The target is immunity protein 10 of a polymorphic toxin system from Nesterenkonia; immunity proteins generally protect a cell from a partner toxin. The sequence used here may be one domain of it.

Target sequence: MEALFSRHYVEWGDYEEVDDEVSRFFVVMGNFDCHGLQYRVEETQDEVAVAVITGTREGVNECTEEAVLGAIDVELENPVGVRDVVDLSQRL

The binder is a minibinder, a small helical protein of 92 residues. Each mutant below carried one or more swaps and was compared with the baseline, meaning the best design so far.

Starting binder sequence: RIVIVFGVFDFDPDDEDEFDIEEVIEELEEMKDYFKNRKFPQRKKYIQFIDYVISILKNPDDSSSSLKEFGSPKFLKAIKRFFKKIIKKNEQ

Predicted complex (target, then binder):
Amino acid sequence: MEALFSRHYVEWGDYEEVDDEVSRFFVVMGNFDCHGLQYRVEETQDEVAVAVITGTREGVNECTEEAVLGAIDVELENPVGVRDVVDLSQRL
Amino acid sequence: RIVIVFGVFDFDPDDEDEFDIEEVIEELEEMKDYFKNRKFPQRKKYIQFIDYVISILKNPDDSSSSLKEFGSPKFLKAIKRFFKKIIKKNEQ
């Protein structure tokens, strides 16, 4: 598991189902040489709540200021189905 | 598992849509102005990313073939959808 520093939540804008058990969440993030993504997910019968986390990679001291569209694949226990998909970070 | 998808969306059922670069630029400028007038945590990165996309659309003679992927109709629709969803989520 890759270590990330100065971790914080970043709002995801959109998602797509790539498999029954995997949904891809999109975020605007810093350049990937310096930054990475992690996630948290909480599933209930009514909702799939996803928080995306970004942070700085280990050993990186200087980063060019860039913005890129990145994505992270989130593993789910069940297909999304009719459940609402919400941003978990906005409830914490 | 983490997946970074830079400049690539798989969004294709929309072969029939018309595409007008000037209209897309106008929509992106409106969304950029929206972010300038509100205090979003990521507004600087949103504006920076939007500015980057606009610059590619205005100067398509850039010789980099990987940069031309950002100007495809499918990718531009995905970018617009992403930011429209961000705006809608934050109005609620």

Nothing described here was made or tested in a laboratory: the structures are computed models, and every statement about binding is a prediction.

The site on the target has a greasy center and a charged rim. Its center is formed by strand residues F26, V27, V28 and M29, alongside A67, V68 and L69. Around it lie the acidic residues E11, D14, E65 and E66, with W12 and G13 close by. In the starting model, the binder covered the center with aromatic side chains: F6 and F9 from its first loop, Y46 and F49 from helix 2, and F75, F82 and F83 from helix 4. At the rim, binder R81 and K85 formed salt bridges with target D14, binder I86 lay against E11 and G13, and the side chains of binder Q42 and K89 hydrogen-bonded to the target backbone at V28 and W12.

The first mutant carried F82T, in helix 4 of the binder, and it was predicted to bind much more weakly than the baseline. The original phenylalanine touched target G13, F26, V27, V28 and L69, more residues than any other binder side chain reached. The mutant's model gave no dependable placement, so its new contacts cannot be read. Probably threonine, smaller and partly polar, could not fill the same greasy space. The baseline stayed as it was.

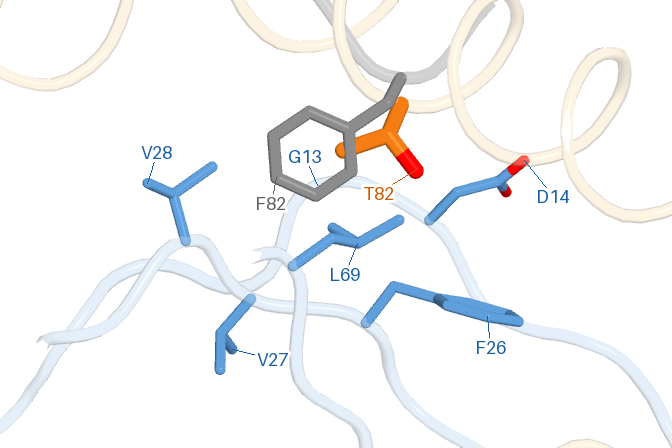
Binder swap F82T, with the old side chain in gray, the new one in orange and target residues G13, D14, F26, V27, V28 and L69 in blue. Here and below, any dashes link polar atoms that lie close in one sampled model; the discussion ignores those that don't recur across predictions.

Next came Y46I, in helix 2 of the binder. Predicted affinity was far lower, and the swap was dropped. Tyrosine 46 had rested against target V28, and no trustworthy pose came with isoleucine. Since isoleucine is also greasy, hydrophobicity alone was apparently not enough here; the lost aromatic ring or hydroxyl may have mattered.

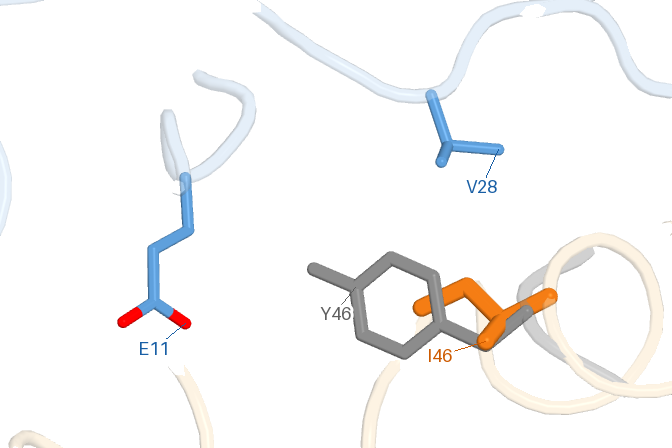
Binder swap Y46I, laid onto the earlier design's pose, with target residues E11 and V28.

The following mutant combined F9Y and Q42H, both in binder loops, with F82Y in helix 4. Together they were expected to hurt binding badly, and the baseline was kept. F9 had touched target F26 and L69, Q42 had touched V10 and hydrogen-bonded to the backbone of V28, and F82 had covered the greasy center. The model was too uncertain to show what replaced these contacts. Two of the swaps put a hydroxyl on a ring facing greasy residues, a likely cost, but the three cannot be separated.

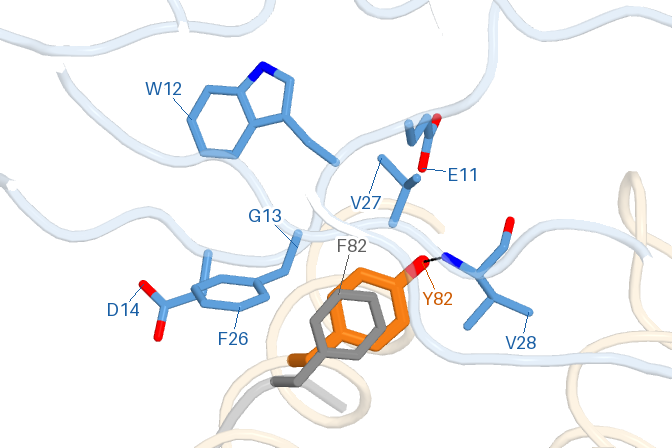
Binder swap F82Y, with target residues E11, W12, G13, D14, F26, V27 and V28.

I86H, in helix 4 of the binder, was tried alone and was predicted to bind much more weakly, so it was not carried forward. Isoleucine 86 had lain against target E11 and G13. The histidine had no reliable modelled position. Histidine is more polar, and it may have given up greasy contact without a dependable replacement.

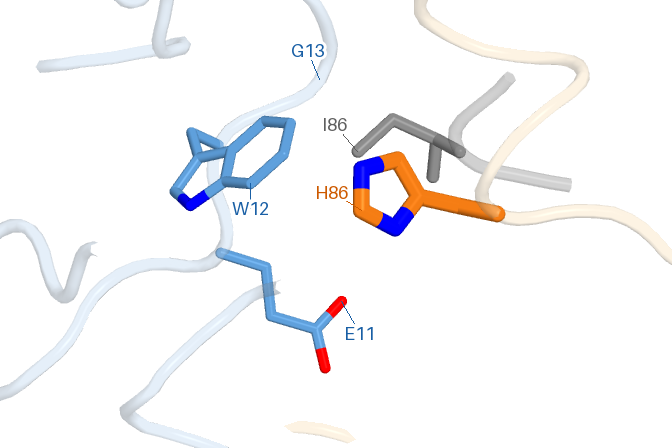
Binder swap I86H, with target residues E11, W12 and G13.

Position 82 was then revisited with F82L. Again predicted binding was greatly reduced, and phenylalanine remained in the baseline. Leucine is fully hydrophobic, yet the model no longer settled on a confident complex. Taken with F82T, this suggests that the site needs the size and flat ring of phenylalanine, not just any greasy group.

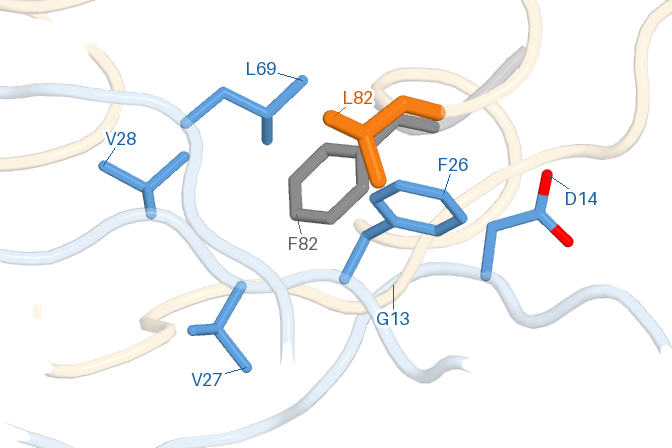
Binder swap F82L, laid onto the earlier design's pose, with target residues G13, D14, F26, V27, V28 and L69.

Another mutant joined Q48M in helix 2 to F82I and K85G in helix 4. It was predicted to bind more weakly, and none of its swaps was kept. This time the contacts could be read. M48 gained a contact with target E66, but I82 lost V27 and V28, and G85 lost the salt bridge that K85 had made with D14. Binder I86 also let go of E11. The lost charge pair and the smaller side chain at 82 are both plausible causes, but the trial does not divide the blame.

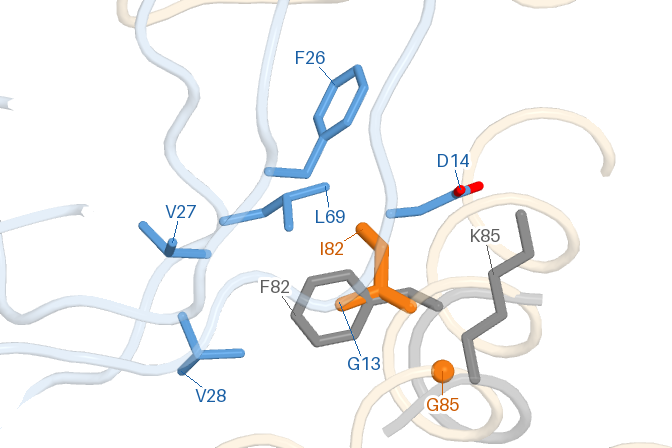
Binder swaps F82I and K85G, with target residues G13, D14, F26, V27, V28 and L69.

With F49S, in helix 2 of the binder, predicted affinity fell steeply, and the baseline was unchanged. Phenylalanine 49 had covered target A67, V68 and L69, a greasy patch. The serine model offered no secure contacts. A small polar side chain would be expected to leave much of that patch uncovered.

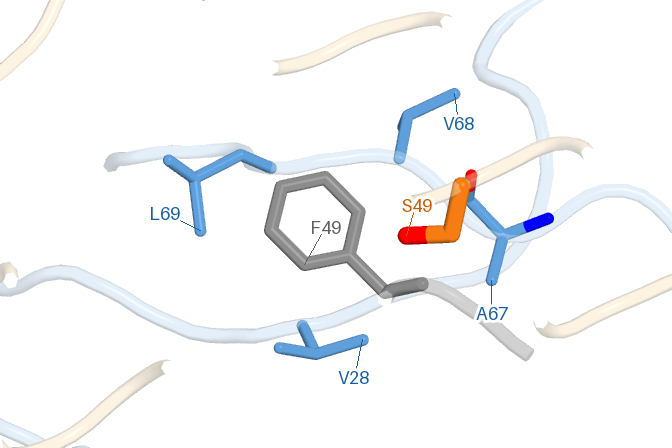
Binder swap F49S, with target residues V28, A67, V68 and L69.

I2H in the first loop, F49M in helix 2 and F83H in helix 4 were tested together. The combination was predicted to bind far more weakly and was set aside. I2 had only grazed target I72, whereas F49 had covered A67, V68 and L69, and F83 had touched V28. None of the replacements could be placed with confidence. Two aromatic residues at the greasy center were altered at once, which may explain the fall, though neither can be singled out.

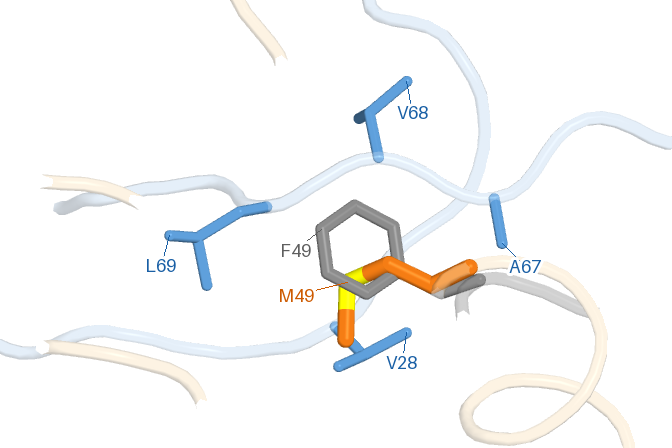
Binder swap F49M, with target residues V28, A67, V68 and L69.

I4N, in the binder's first loop, was made alone. It was predicted to bind more tightly, and became the new baseline. Isoleucine 4 had made only slight contact with target F32 and A71; asparagine rested more firmly against F32. Binder F75 lost its contact with L69, so the gain was not a matter of more contacts everywhere. Perhaps a polar side chain suits this spot better, but the contacts explain the result only in part.

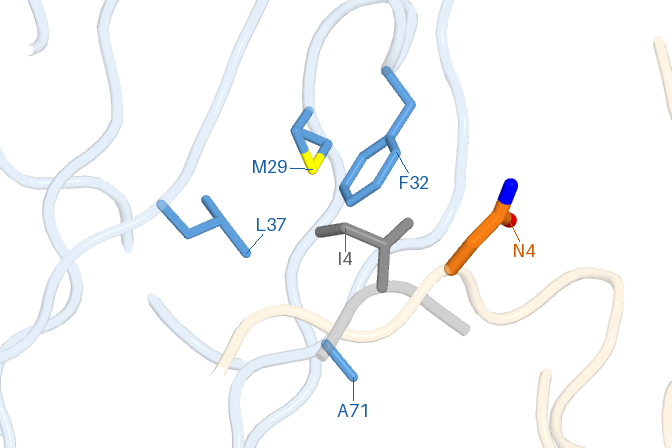
Binder swap I4N, with target residues M29, F32, L37 and A71.

On that baseline, V5G and Q42N in binder loops were joined by K89R in helix 4. Predicted binding improved again, and all three swaps were carried forward. G5 lost the side-chain contacts of valine with F26, L69 and G70, but its backbone hydrogen-bonded with that of L69. N42 kept the hydrogen bond to the backbone of V28 while losing contact with V10. R89 still touched W12 and hydrogen-bonded to its backbone, and added a hydrogen bond to the backbone of G13 and a salt bridge with E11. The new charge pair is a likely contributor, but no swap was isolated.

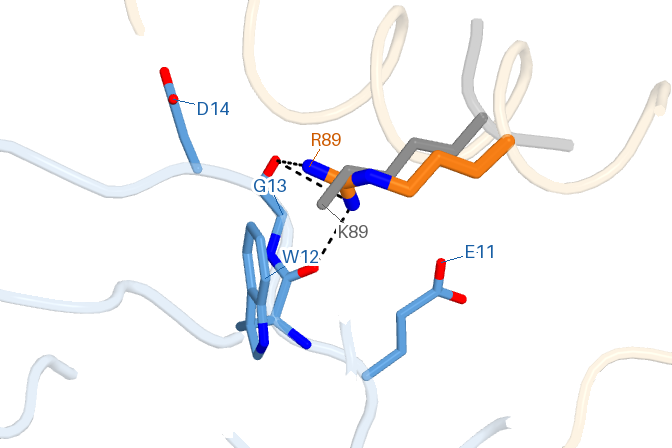
Binder swap K89R, with target residues E11, W12, G13 and D14.

A further mutant put R1M and F11I in the first loop and R89K in helix 4. It was predicted to bind much more weakly than the baseline, which therefore kept its arginines. R1 had formed a salt bridge with target D73, though it also sat near the like-charged R24. F11 had made slight contact with D14 and E16, and R89 held E11, W12 and G13. No pose was reliable enough to show the new contacts. Losing the positive charge at position 1 may have hurt, but the other two swaps could share the cause.

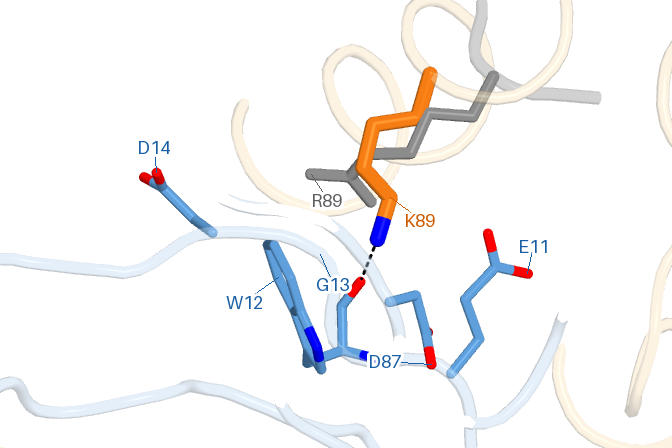
Binder swap R89K, with target residues E11, W12, G13, D14 and D87.

I2P, again in the first loop, was tried by itself. Predicted affinity was about the same, and the baseline was left alone. Isoleucine 2 had touched target F32, G36 and L37, while proline kept only a light contact with F32. Binder R1 also moved away from the like-charged R24, a relief that may have offset the lost contact.

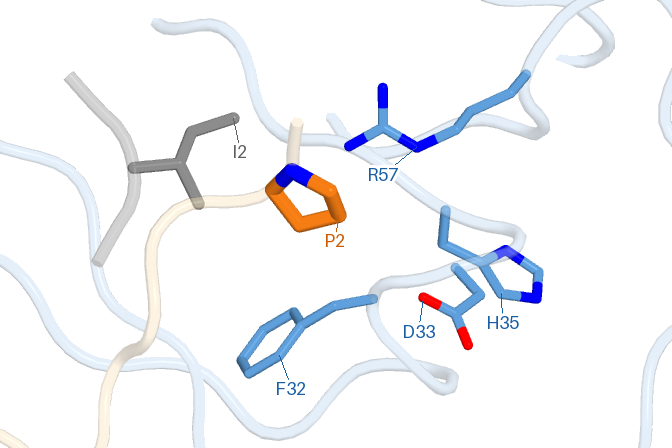
Binder swap I2P, with the old binder laid onto the new pose and target residues F32, D33, H35 and R57.

I2P then returned with K44Y in helix 2 and F70Y in helix 3. Predicted binding was once more essentially unchanged, and nothing was carried forward. P2 and Y44 had no lasting contact with the target, and Y70 only brushed V68 and L69. F75 regained L69, but R1 lost its salt bridge with D73 and V3 lost R24. These gains and losses may roughly have cancelled.

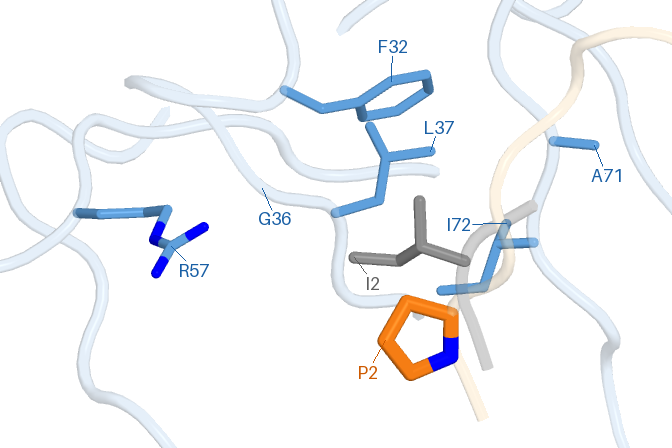
Binder swap I2P, with target residues F32, G36, L37, R57, A71 and I72.

Next, I2F and F9W in the first loop were combined with K45I in helix 2. The mutant was predicted to bind more weakly, and its swaps were discarded. F2 gave up G36, W9 gave up D14, and I45 gained V28 but lost G30. Elsewhere, N42 lost its hydrogen bond to the backbone of V28. That lost polar contact may have contributed, though no single swap can be held responsible.

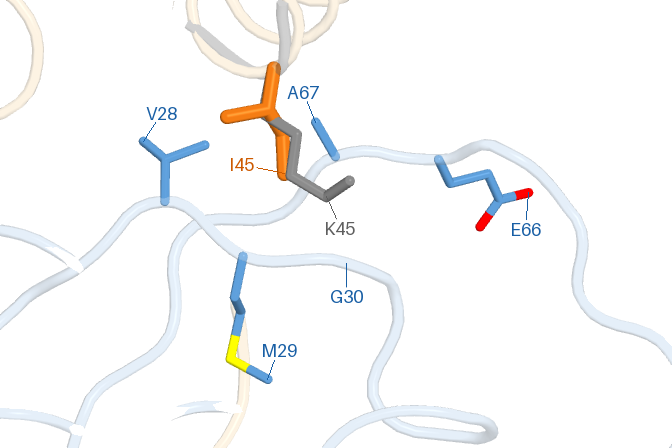
Binder swap K45I, with target residues V28, M29, G30, E66 and A67.

Another combination used I2P in the first loop, Q48M in helix 2 and G71I in a loop away from the target. It was predicted to bind more tightly and became the new baseline. P2 now touched M29, G36 and L37. M48 gave up the hydrogen bond of Q48 to the backbone of E65, but lay against E65, E66 and A67. I71 did not touch the target. Binder Y46 gained a hydrogen bond to E11, and N42 gained contact with V10, while R1 lost its salt bridge with D73. The added contacts around helix 2 may outweigh that loss. Since I2P alone had changed little, the improvement probably needed one or both partners.

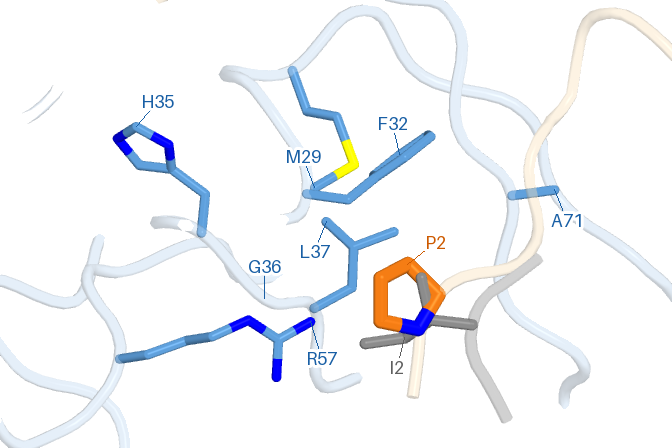
Binder swap I2P, with target residues M29, F32, H35, G36, L37, R57 and A71.

G7L in the first loop, K45Y in helix 2 and K85R in helix 4 were then combined. Predicted affinity was lower, and the baseline stood. L7 touched nothing on the target, Y45 added E66 to the contacts of K45, and R85 preserved the salt bridge with D14. However, Y46 lost its contacts with E11, and I86 lost W12. Those losses may account for the drop, but which swap caused them is unclear.

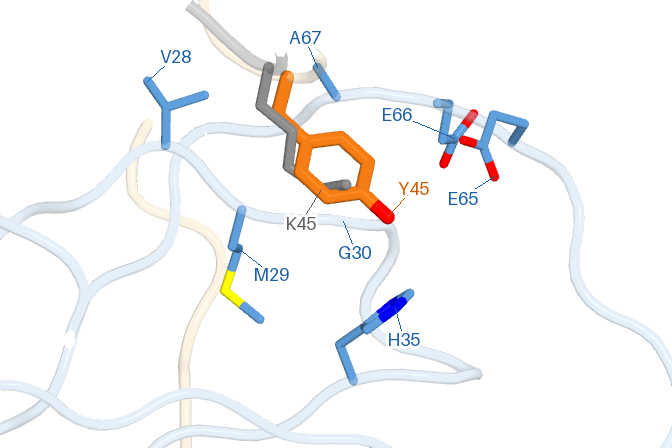
Binder swap K45Y, with target residues V28, M29, G30, H35, E65, E66 and A67.

A78I, in helix 4 of the binder, was predicted to bind more weakly and was not kept. Alanine 78 had made no steady contact, and isoleucine only skimmed target L69. R89 gained a salt bridge with E11, yet Y46 lost E11 and N42 lost V10. The larger side chain may have disturbed the fit, but the mixed contacts do not settle the matter.

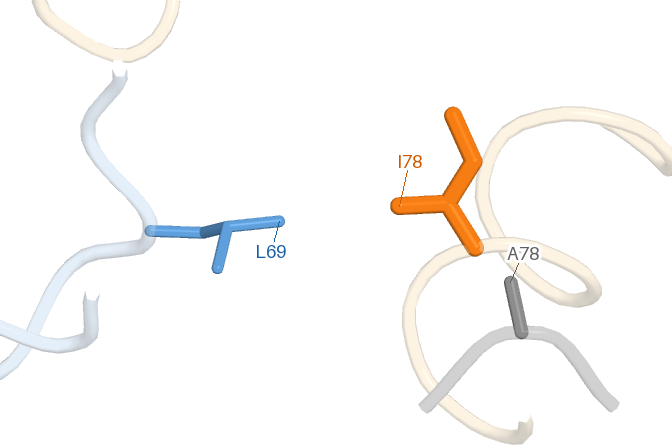
Binder swap A78I, with target residue L69.

The best design overall was therefore the baseline carrying I2P, I4N, V5G, Q42N, Q48M, G71I and K89R. It was predicted to bind far more tightly than the starting design.

Final binder sequence: RPVNGFGVFDFDPDDEDEFDIEEVIEELEEMKDYFKNRKFPNRKKYIMFIDYVISILKNPDDSSSSLKEFISPKFLKAIKRFFKKIIKRNEQ

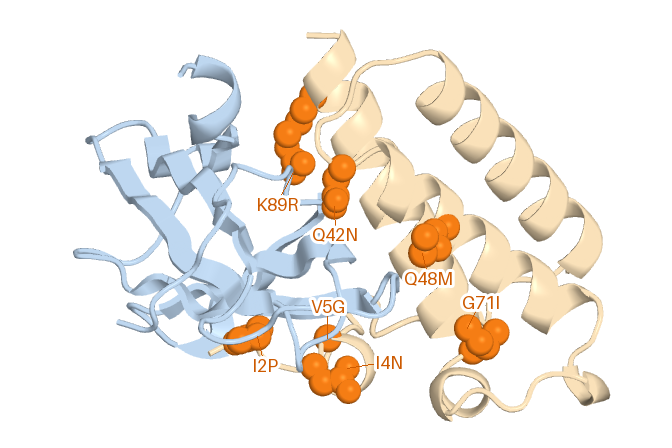
The whole final complex, with the target in pale blue, the binder in pale orange and the side chains that differ from the start as orange spheres.

For this target, the predictions favor a binder that keeps large aromatic side chains over the greasy center. Phenylalanine at 82 has the strongest support: threonine and leucine each failed alone in the predictions, and isoleucine and tyrosine fared poorly in combinations. Phenylalanine at 49 is also favored, with serine clearly unfavorable alone. Tyrosine at 46 was preferred to isoleucine, and isoleucine at 86 to histidine.

At the acidic rim, positive side chains are the natural match. R81 and K85 pair with D14 in the final model, and K44 pairs with E65. Arginine at 89 came with a gain and lysine there with a loss, but both times other swaps were present. Lysine at 45 is best kept for now, though its replacements were never tested alone.

In the first loop, asparagine at 4 is supported by a test of its own. Glycine at 5, asparagine at 42 and methionine at 48 belong to successful combinations, so their separate value is unknown; methionine at 48 also appeared in a weaker one. Proline at 2 seems tolerated rather than helpful by itself. The predictions advise against shrinking or adding polarity to the aromatic core, removing positive charge facing D14, or adding bulk at 78.